Shaping an antibody Fv against a MerR-family regulator

This site on a MerR-family transcriptional regulator from Actinomycetes poses a problem of mixed chemistry. Its strands carry arginines and glutamates among nonpolar side chains, while its helices add leucines and aromatic rings. A binder has to cover nonpolar surface while compensating any charges it takes out of water.

Target: MSEEQIIACALGGDEQADRTEQWRRLLTTAIRSEPVREGIRFVLPVEMSGQIATLAVAEQRCCPFFDFTLRLADGRLAFEVRAPAQAATLVADLFGT

Starting Fv: VH: EVKLEESGGGLVQPGGSMKLSCVASGFTYSFPYMNWVRQSPEKGLEWVAEIRKFGDEVGTHYAESVKGRFTISRDDSKSSVYLQMNNLRPEDTGIYYCTRDDDEPFAYWGQGTLVTVSA VL: DIVLTQSPASLAVSLGQRATISCRASESVKILFQDLLNWFQQKPGQPPKLLIYSASNLASGVPARFSGSGSGTDFSLNIHPMEEDDIAMYFCQQNFKAPFTFGGGTKLEIK

Backbone model:
């Protein structure tokens, strides 16, 4: 029998609120947003790539189940966040509140 | 100067076919999303189709009223988007716009091309 | 399909006054941080022109007298002060999920 992977995030209440605001500041520059399988895709100006990458690295350290994709092409950043269904509430709390 | 130019509209009988083209000029890059929107006095503005391209990932979405009859495609090497319209109906009559994003969604629209489906 | 209901269908506003146009969505158009609701102006013989995107962001080159507000399902376009150049049709549109539906439009005139 396979064990279900335990999903955990290390952020406390105040740290989570700060992180949510950091994401909000960056992601309000999105040109387009859309649901994708198991996540969300944002299309942003390519100049946002450094800040998005820095924050995604920090986020993955505390929430290692996040799968981030950054595609820089055609002068744009396509940023995708995916997570297992067990983490759907955390995705909404961090990227959508 | 940037612009979008539609072509290929005209008069067609019900059941006929027509292919619309949209050429983008003056843009430095293509954009992942390209759309067709039509307008008629009876139905107003009506989104028709979108094509999305992210590397090798290509997706299409259609309004229910055109699904199975219309096919959107793109050729980024020619800066062009196409709408193949088959089995045309009188309710498909309208001005067809292509539209694309830039730094803002739906930022650019062509002048439109008129499609008239009439017996 | 997400139905967008605009009100009023027609509006007459005196020069210098405030025009307010409402758009209600049949379901939420919010994805995380953004309300994916756009506003367009259309004058006769022209394609639509983007005014406001994602509920409240002013599009490039659009005068600051235009503003948008709202969240989730209820949205408003405001024009203050009203000018003659603002005589047009106004449409809301959601780009949250396909089909990307439009409102029925609001005709704005000078009183």
């Amino acid at each position: 029998m396979s064990e279900e992977q335990i999903i955990a995030c290390a952020l406390g209440g105040d740290e989570q609120a700060d992180r949510t605001e950091q994401w909000r500041r960056l992601l309000t520059t999105a040109i387009r947003s859309e649901p994708v399988r198991e996540g969300i895709r944002f299309v942003l100006p390519v100049e946002m790539s450094g800040q998005i990458a820095t924050l995604a690295v920090a986020e993955q350290r505390c929430c290692p189940f996040f799968d981030f994709t950054l595609r820089l092409a055609d002068g744009r950043l396509a940023f995708e966040v995916r997570a297992p269904a067990q983490a759907a509430t955390l995705v909404a709390d961090l990227f959508g509140t | 100067e940037v612009k979008l130019e539609e072509s290929g509209g005209g008069l067609v009988q019900p059941g006929g076919s027509m292919k619309l083209s949209c050429v983008a000029s003056g843009f430095t890059y293509s954009f992942p999303y390209m759309n067709w929107v039509r307008q008629s006095p009876e139905k107003g503005l009506e989104w028709v189709a979108e094509i999305r391209k992210f590397g090798d990932e290509v997706g299409t979405h259609y309004a229910e009223s055109v699904k199975g009859r219309f096919t959107i495609s793109r050729d980024d090497s020619k800066s062009s988007v196409y709408l193949q319209m088959n089995n045309l109906r009188p309710e498909d009559t309208g001005i067809y716009y292509c539209t694309r994003d830039d730094d803002e969604p739906f930022a650019y629209w062509g002048q439109g091309t008129l499609v008239t489906v009439s017996a | 399909d997400i139905v967008l209901t605009q009100s009023p269908a027609s509006l007459a506003v005196s020069l210098g006054q405030r025009a307010t146009i409402s758009c209600r969505a049949s379901e939420s158009v919010k994805i995380l941080f953004q309300d994916l609701l756009n506003w367009f102006q259309q004058k006769p013989g022209q394609p639509p022109k983007l005014l406001i995107y994602s509920a409240s962001n002013l599009a490039s080159g659009v005068p600051a007298r235009f503003s948008g507000s709202g969240s989730g399902t209820d949205f408003s376009l405001n024009i203050h002060p009203m000018e003659e150049d603002d005589i047009a049709m106004y449409f809301c549109q959601q780009n949250f999920k396909a089909p990307f539906t439009f409102g029925g439009g609001t005709k704005l005139e000078i009183k």

Binder residues are marked HC (heavy chain) or LC (light chain), and unmarked residues are the target's. Numbering is sequential along each chain. Every structure and effect here is computed rather than measured. Each mutant is built on and compared with the baseline, the best design so far.

1. True or false: HC S30P, HC F31Y, HC E104S and LC L32Y together strengthen predicted binding. Result: True, it improves, and this mutant becomes the baseline. HC P30 rests against D74, which serine only grazed. HC Y31 keeps R76 but leaves target I31 and V43, and HC S104 stays peripheral. LC Y32 retains the nonpolar patch of I40, F42 and F95, trading G96 for T97, while LC Q34 gains a hydrogen bond to the T28 backbone. No one substitution can take the credit.

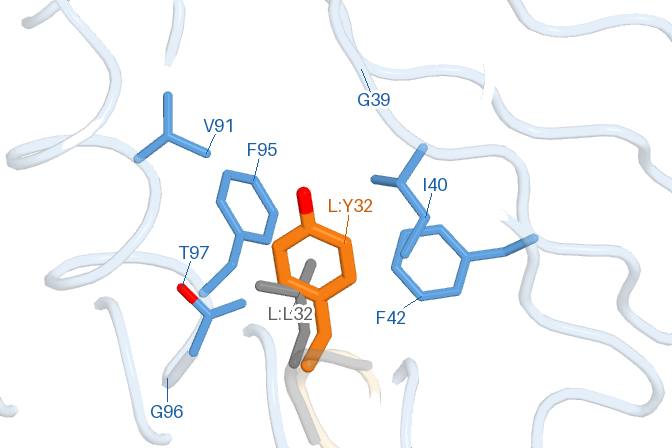
LC L32Y beside target I40, F42, F95 and T97, with the old side chain gray, the new one orange and target residues blue. Only one of the repeated predictions is pictured each time, with dashes for its possible hydrogen bonds; the description keeps to bonds found in a majority of the models.

2. Before I order LC I31L, LC Y32F, LC F33I and LC F100I together, do they hurt predicted binding? Result: Yes, it suffers. LC F33 spans T20, W23, R24, L27, F95 and G96, whereas isoleucine reaches only R24, L27 and T28. LC L31 and LC F32 both leave I40, and LC I100 loses a faint contact with R32. Poorer coverage of nonpolar surface is a plausible cause.

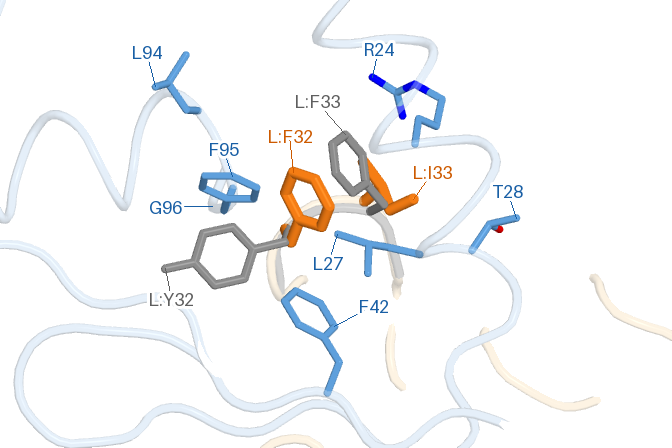
LC Y32F and LC F33I with target R24, L27, F42 and F95.

3. Does the mutant with HC S104K and LC F33L still hold the target as well as before? Result: No, its predicted hold is far weaker. The model cannot place it reliably, so its contacts are unknown. It loses a broadly packed ring and adds a positive charge near target I31, and either could contribute.

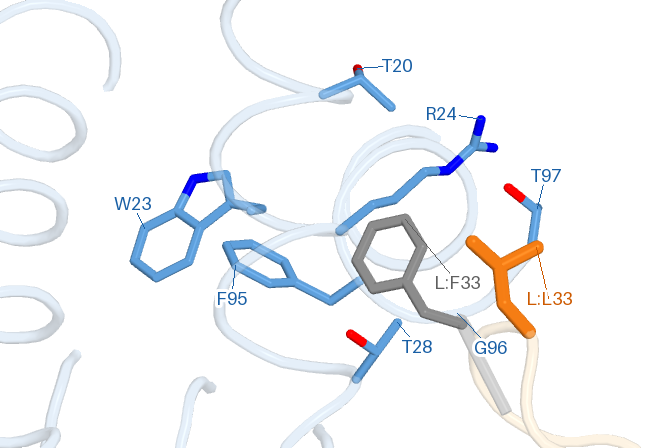
LC F33L with target W23, R24 and F95.

4. Would you expect HC Y31L, LC F33L, LC Q34D and LC N57Y to loosen the hold? Result: Yes, the modelled hold loosens greatly, leaving no dependable arrangement. In the baseline, HC Y31 lies against R76, LC F33 covers the helices, and LC Q34 hydrogen-bonds to S33 and the T28 and A30 backbone. LC N57 only skims T28 and T29. Lost rings and aspartate's inability to donate hydrogen bonds may both matter.

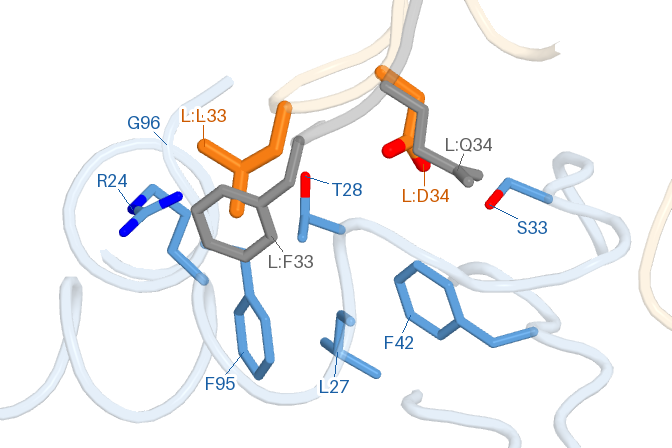
LC F33L and LC Q34D, overlaid on the baseline pose, with target L27, T28, S33 and F95.

5. Is the combination of HC Y33K, HC G55E, HC D103R and HC P105Y an upgrade over the baseline? Result: No, it is a large predicted downgrade, with no trustworthy placement. It removes the tyrosine lying on R32, E34 and V43, and turns a salt-bridge partner of R76 into a like charge. Both are suspects, though the other substitutions add bulk near R71 and R32.

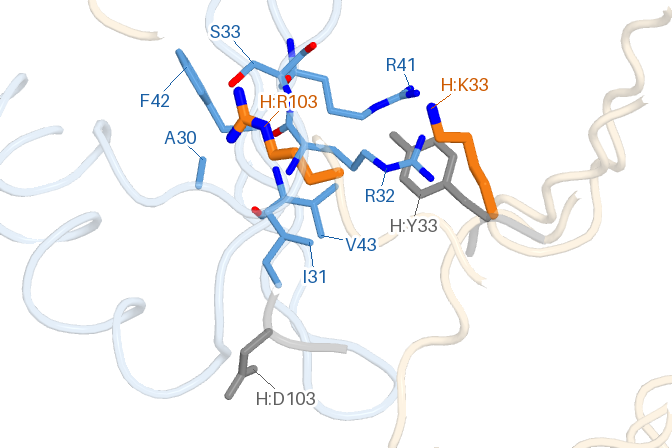
HC D103R and HC Y33K, overlaid on the baseline pose, with target I31, R32 and V43.

6. I only have budget for mutants that improve binding. Does one with HC Y31W, HC P105L, HC F106L and LC N95P qualify? Result: It doesn't; predicted binding falls sharply, and the binding mode is uncertain. Tryptophan enlarges the ring that met R76, while the other substitutions alter residues at the fringe of R32. Exchanging prolines could reshape the loops.

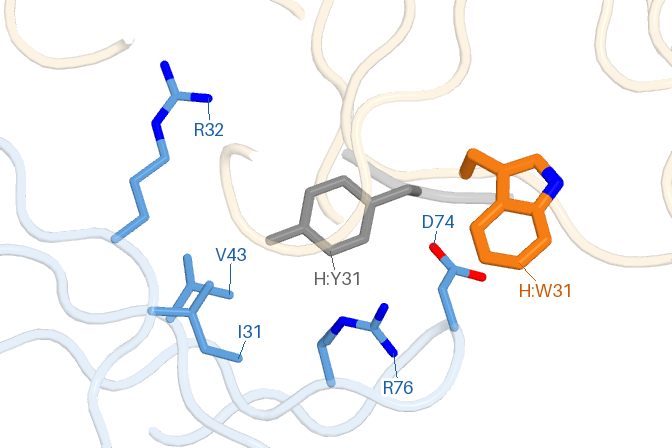
HC Y31W with target I31, V43, D74 and R76.

7. True or false: HC P105G with HC F106K strengthens binding. Result: False; predicted binding gets much weaker, and no reliable complex emerges. The original residues only brush the target around I31 and R32, so their contacts explain little. They may support the HC CDR3 loop, and lysine might also repel R32.

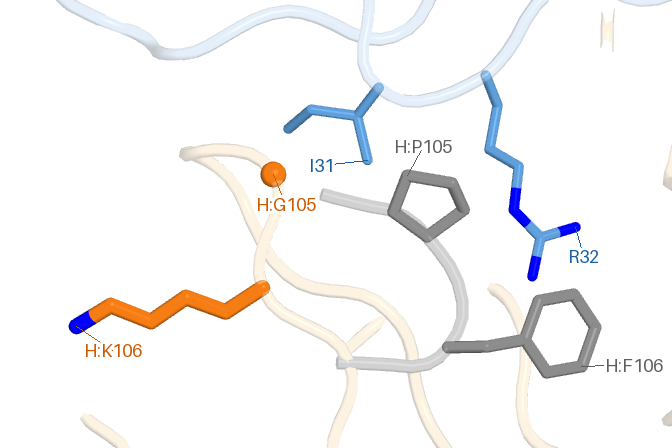
HC P105G and HC F106K, overlaid on the baseline pose, with target I31 and R32.

8. Before I put LC I31K on the order sheet, does it hurt binding? Result: No, it is predicted to help, and it joins the baseline. Isoleucine packed against E34, P35 and I40, while lysine merely grazes S33 and G96. The benefit may be indirect: neighbouring LC Y32 leaves F95 but gains contact with S33 and a backbone-to-backbone hydrogen bond with G96.

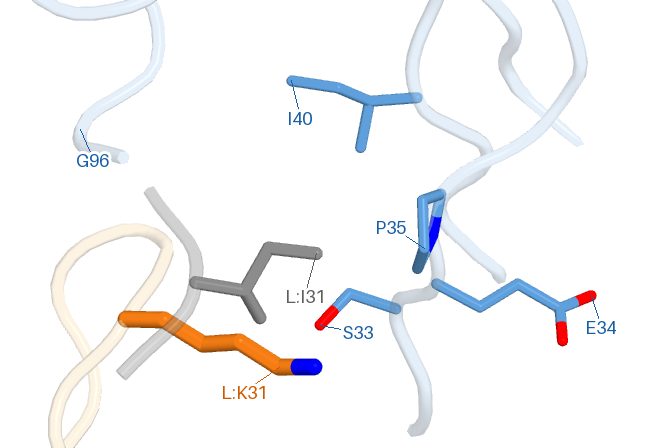
LC I31K with target S33, E34, P35, I40 and G96.

9. Does the mutant with HC Y31H and HC F54L hold on as well as the baseline? Result: No, it holds less well in the model. Histidine hydrogen-bonds to R76 where tyrosine packed against it. Leucine keeps R41 and V43 but loses A78, and HC Y33 no longer packs against E34. Smaller side chains probably cover these strands less completely.

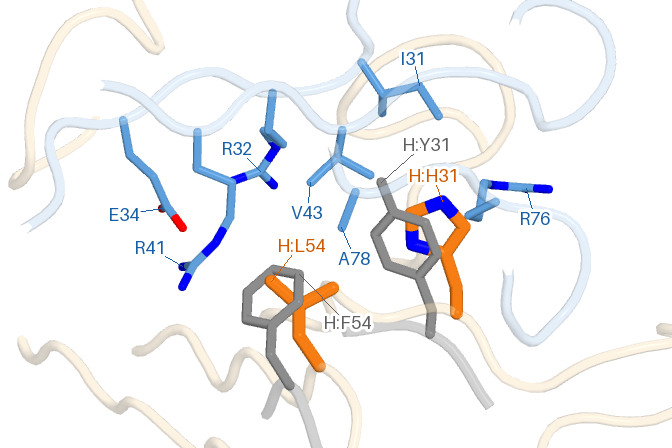
HC F54L and HC Y31H with target R41, V43, R76 and A78.

10. Would you expect HC Y33G, HC N35D, HC D102Y and LC Y32N to loosen the hold? Result: Yes, the predicted hold loosens severely. Glycine gives up the tyrosine's contacts with R32, E34 and V43, and the salt bridges from HC R52 to E34 and HC D102 to R76 disappear. HC D35 gains a salt bridge to R32, and HC Y102 and LC N32 gain hydrogen bonds to R76 and S33 respectively, but these apparently cannot compensate.

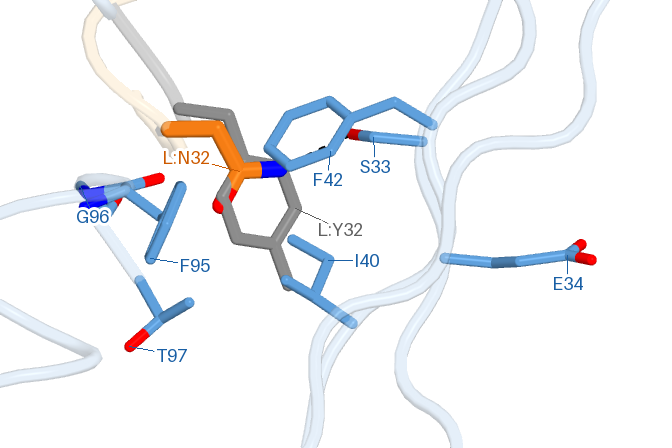
LC Y32N with target S33, I40, F42 and G96.

11. Is HC Y33N an upgrade over the baseline? Result: No, it is a steep computed downgrade. Asparagine still meets R32 but loses the packing against E34 and V43 and the hydrogen bond to E34. HC F54 also trades V43 for R71. A short polar group seems unable to match tyrosine's reach.

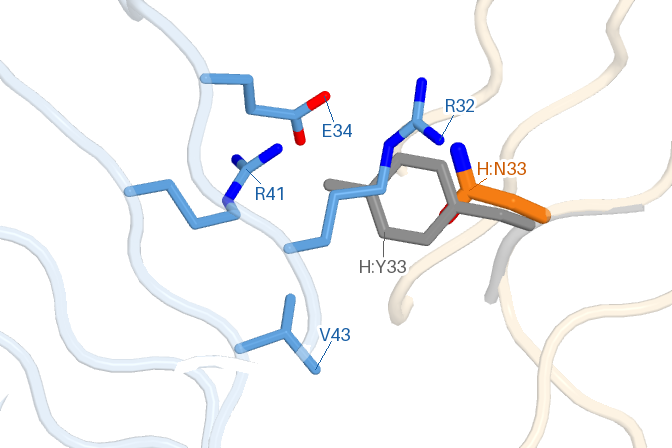
HC Y33N with target R32, E34, R41 and V43.

12. My budget covers only improvements. Does LC F33D qualify? Result: It doesn't; predicted binding goes down. The ring covered a patch including W23, L27, L94 and F95, but aspartate hardly reaches even R24. LC Y32 also loses its backbone hydrogen bond to G96. A small charged group is probably a poor match for this largely nonpolar surface.

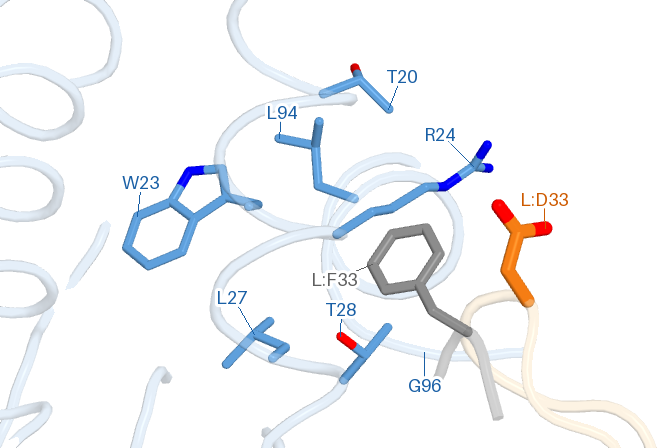
LC F33D with target W23, R24, L27 and L94.

13. True or false: HC Y33L strengthens binding. Result: False; modelled binding gets far weaker. Leucine keeps only R32, and the packing of HC P30 against D74 and HC R52 against E34 is lost too. Hydrophobicity alone appears insufficient here.

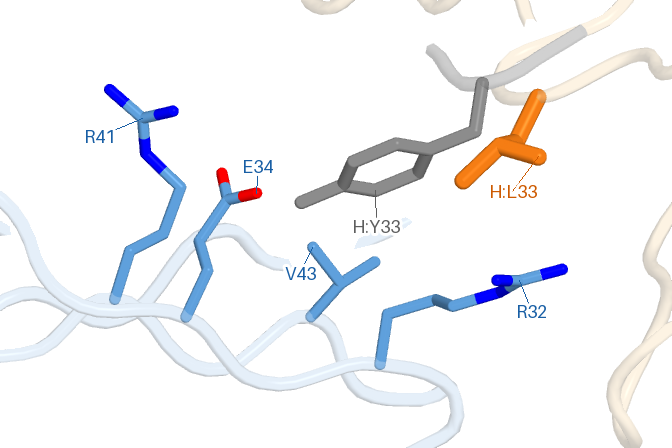
HC Y33L with target R32, E34, R41 and V43.

14. Before I order HC P30K, HC D103A, HC P105W and LC Y32I together, do they hurt binding? Result: Yes, predicted binding suffers badly, with no credible bound position. The substitutions replace the proline on D74, an acid paired with R76 and the ring on I40 and F42, and add bulk near R32. Their effects cannot be separated.

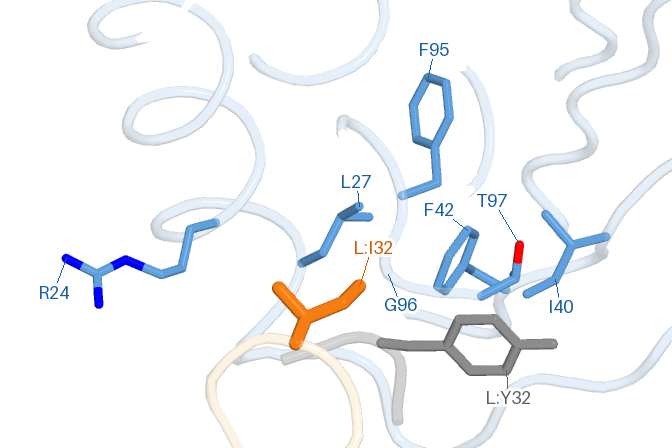
LC Y32I with target I40, F42, G96 and T97.

15. Does the mutant with HC Y29L, HC N35Y, LC F33M and LC Q34L still hold on as well? Result: No, it is predicted to hold far less well, and its placement is unresolved. It gives up the rings on D74 and G75 and on the helical patch, along with the amide that bonded to the T28 and A30 backbone. HC Y35 might also crowd R32.

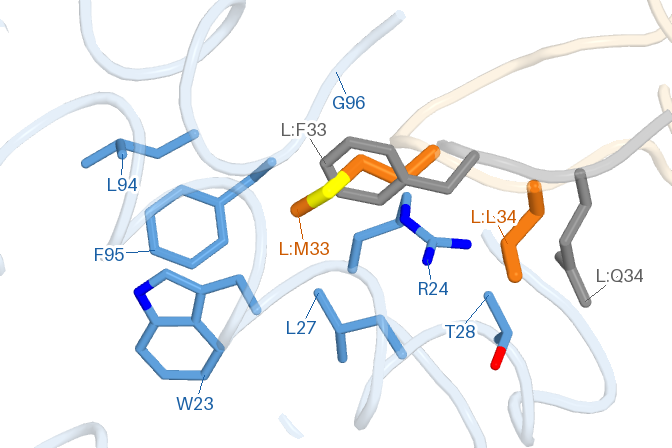
LC F33M and LC Q34L with target W23, L27, T28 and F95.

16. Would you expect HC Y33M to loosen the hold? Result: Yes, the computed hold loosens greatly. Like asparagine and leucine, methionine retains R32 but misses E34 and V43, and neighbouring residues lose packing as well. These single substitutions suggest that the position needs tyrosine's flat ring, its hydroxyl, or both.

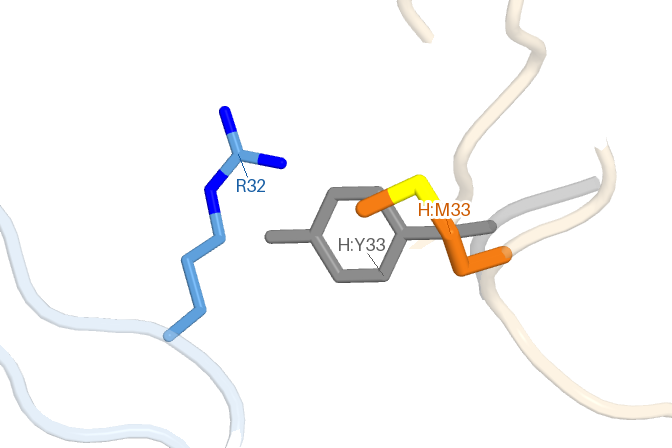
HC Y33M beside target R32, with the baseline binder overlaid on the mutant's pose.

17. Is HC D101T an upgrade over the baseline? Result: No, it is a predicted downgrade. Aspartate forms a salt bridge with R32 and lies against target I31, while neutral threonine keeps only a faint contact with the latter. HC R52 also loses its packing against E34. The missing charge pair is the likeliest explanation.

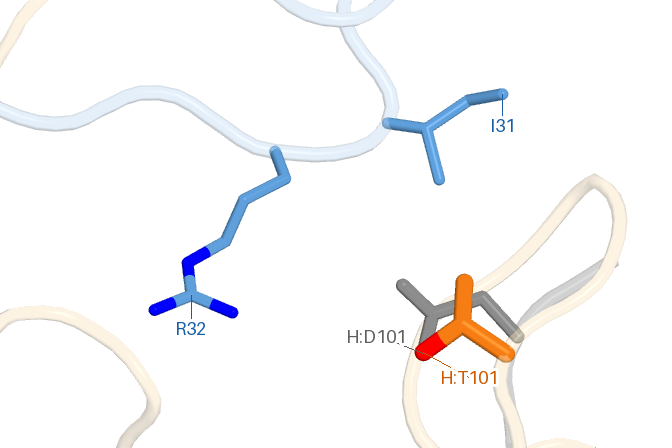
HC D101T with target I31 and R32.

18. I can only pay for better binders. Does LC Q34K with LC F96V qualify? Result: It qualifies; predicted binding goes up, and both substitutions are kept. Lysine preserves the packing against T28 and the hydrogen bond to the A30 backbone, but drops the bond to T28. LC K31 now settles against T97, while LC position 96 makes no lasting target contact before or after. These contacts do not clearly explain the gain.

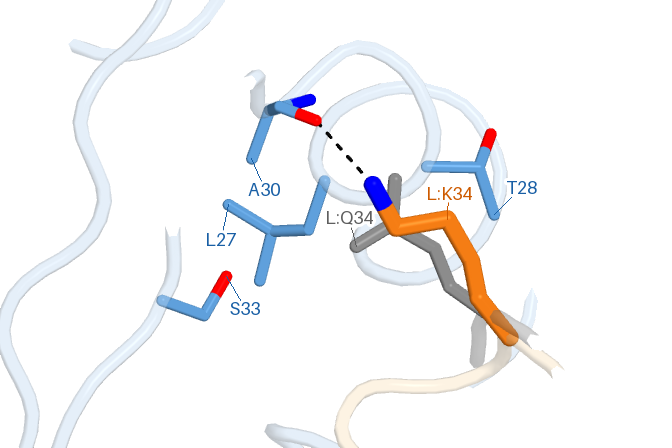
LC Q34K with target L27, T28, A30 and S33.

Mutant 18 is the best design overall and is predicted to bind far better than the start, with a confidently modelled interface. It carries HC S30P, HC F31Y, HC E104S, LC I31K, LC L32Y, LC Q34K and LC F96V.

Final Fv: VH: EVKLEESGGGLVQPGGSMKLSCVASGFTYPYPYMNWVRQSPEKGLEWVAEIRKFGDEVGTHYAESVKGRFTISRDDSKSSVYLQMNNLRPEDTGIYYCTRDDDSPFAYWGQGTLVTVSA VL: DIVLTQSPASLAVSLGQRATISCRASESVKKYFKDLLNWFQQKPGQPPKLLIYSASNLASGVPARFSGSGSGTDFSLNIHPMEEDDIAMYFCQQNVKAPFTFGGGTKLEIK

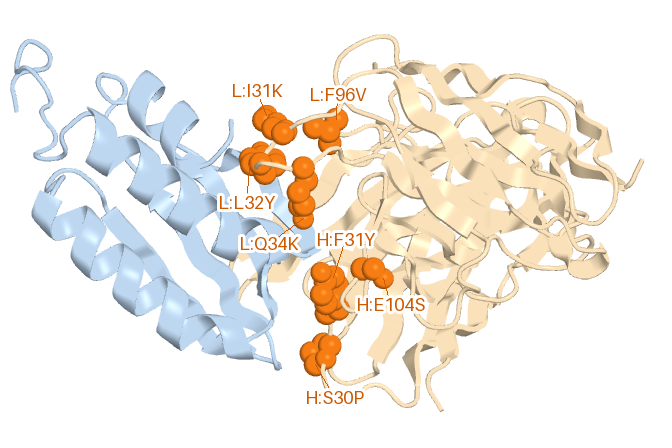
The final complex, with the target pale blue, the binder pale orange and side chains that differ from the start as orange spheres.

On the target's strands, the predictions favor aromatic rings surrounded by complementary charges. The clearest cases are tyrosine at HC 33, spanning R32, E34 and V43, and aspartate at HC 101, paired with R32. HC E50, HC R52, HC E57 and HC D102 supply further salt bridges, and HC Y29, HC Y31 and HC F54 add ring packing, though none was tested alone.

On the light chain, they favor phenylalanine at LC 33 over the helical patch and lysine at LC 31. Tyrosine at LC 32, against I40 and F42, and a hydrogen-bond donor at LC 34, facing the A30 backbone, are supported only in combination. The predictions argue against replacing the interface rings with smaller or nonaromatic side chains, removing the acids that face arginines, and disturbing HC P105 and HC F106 together, however light their contacts look.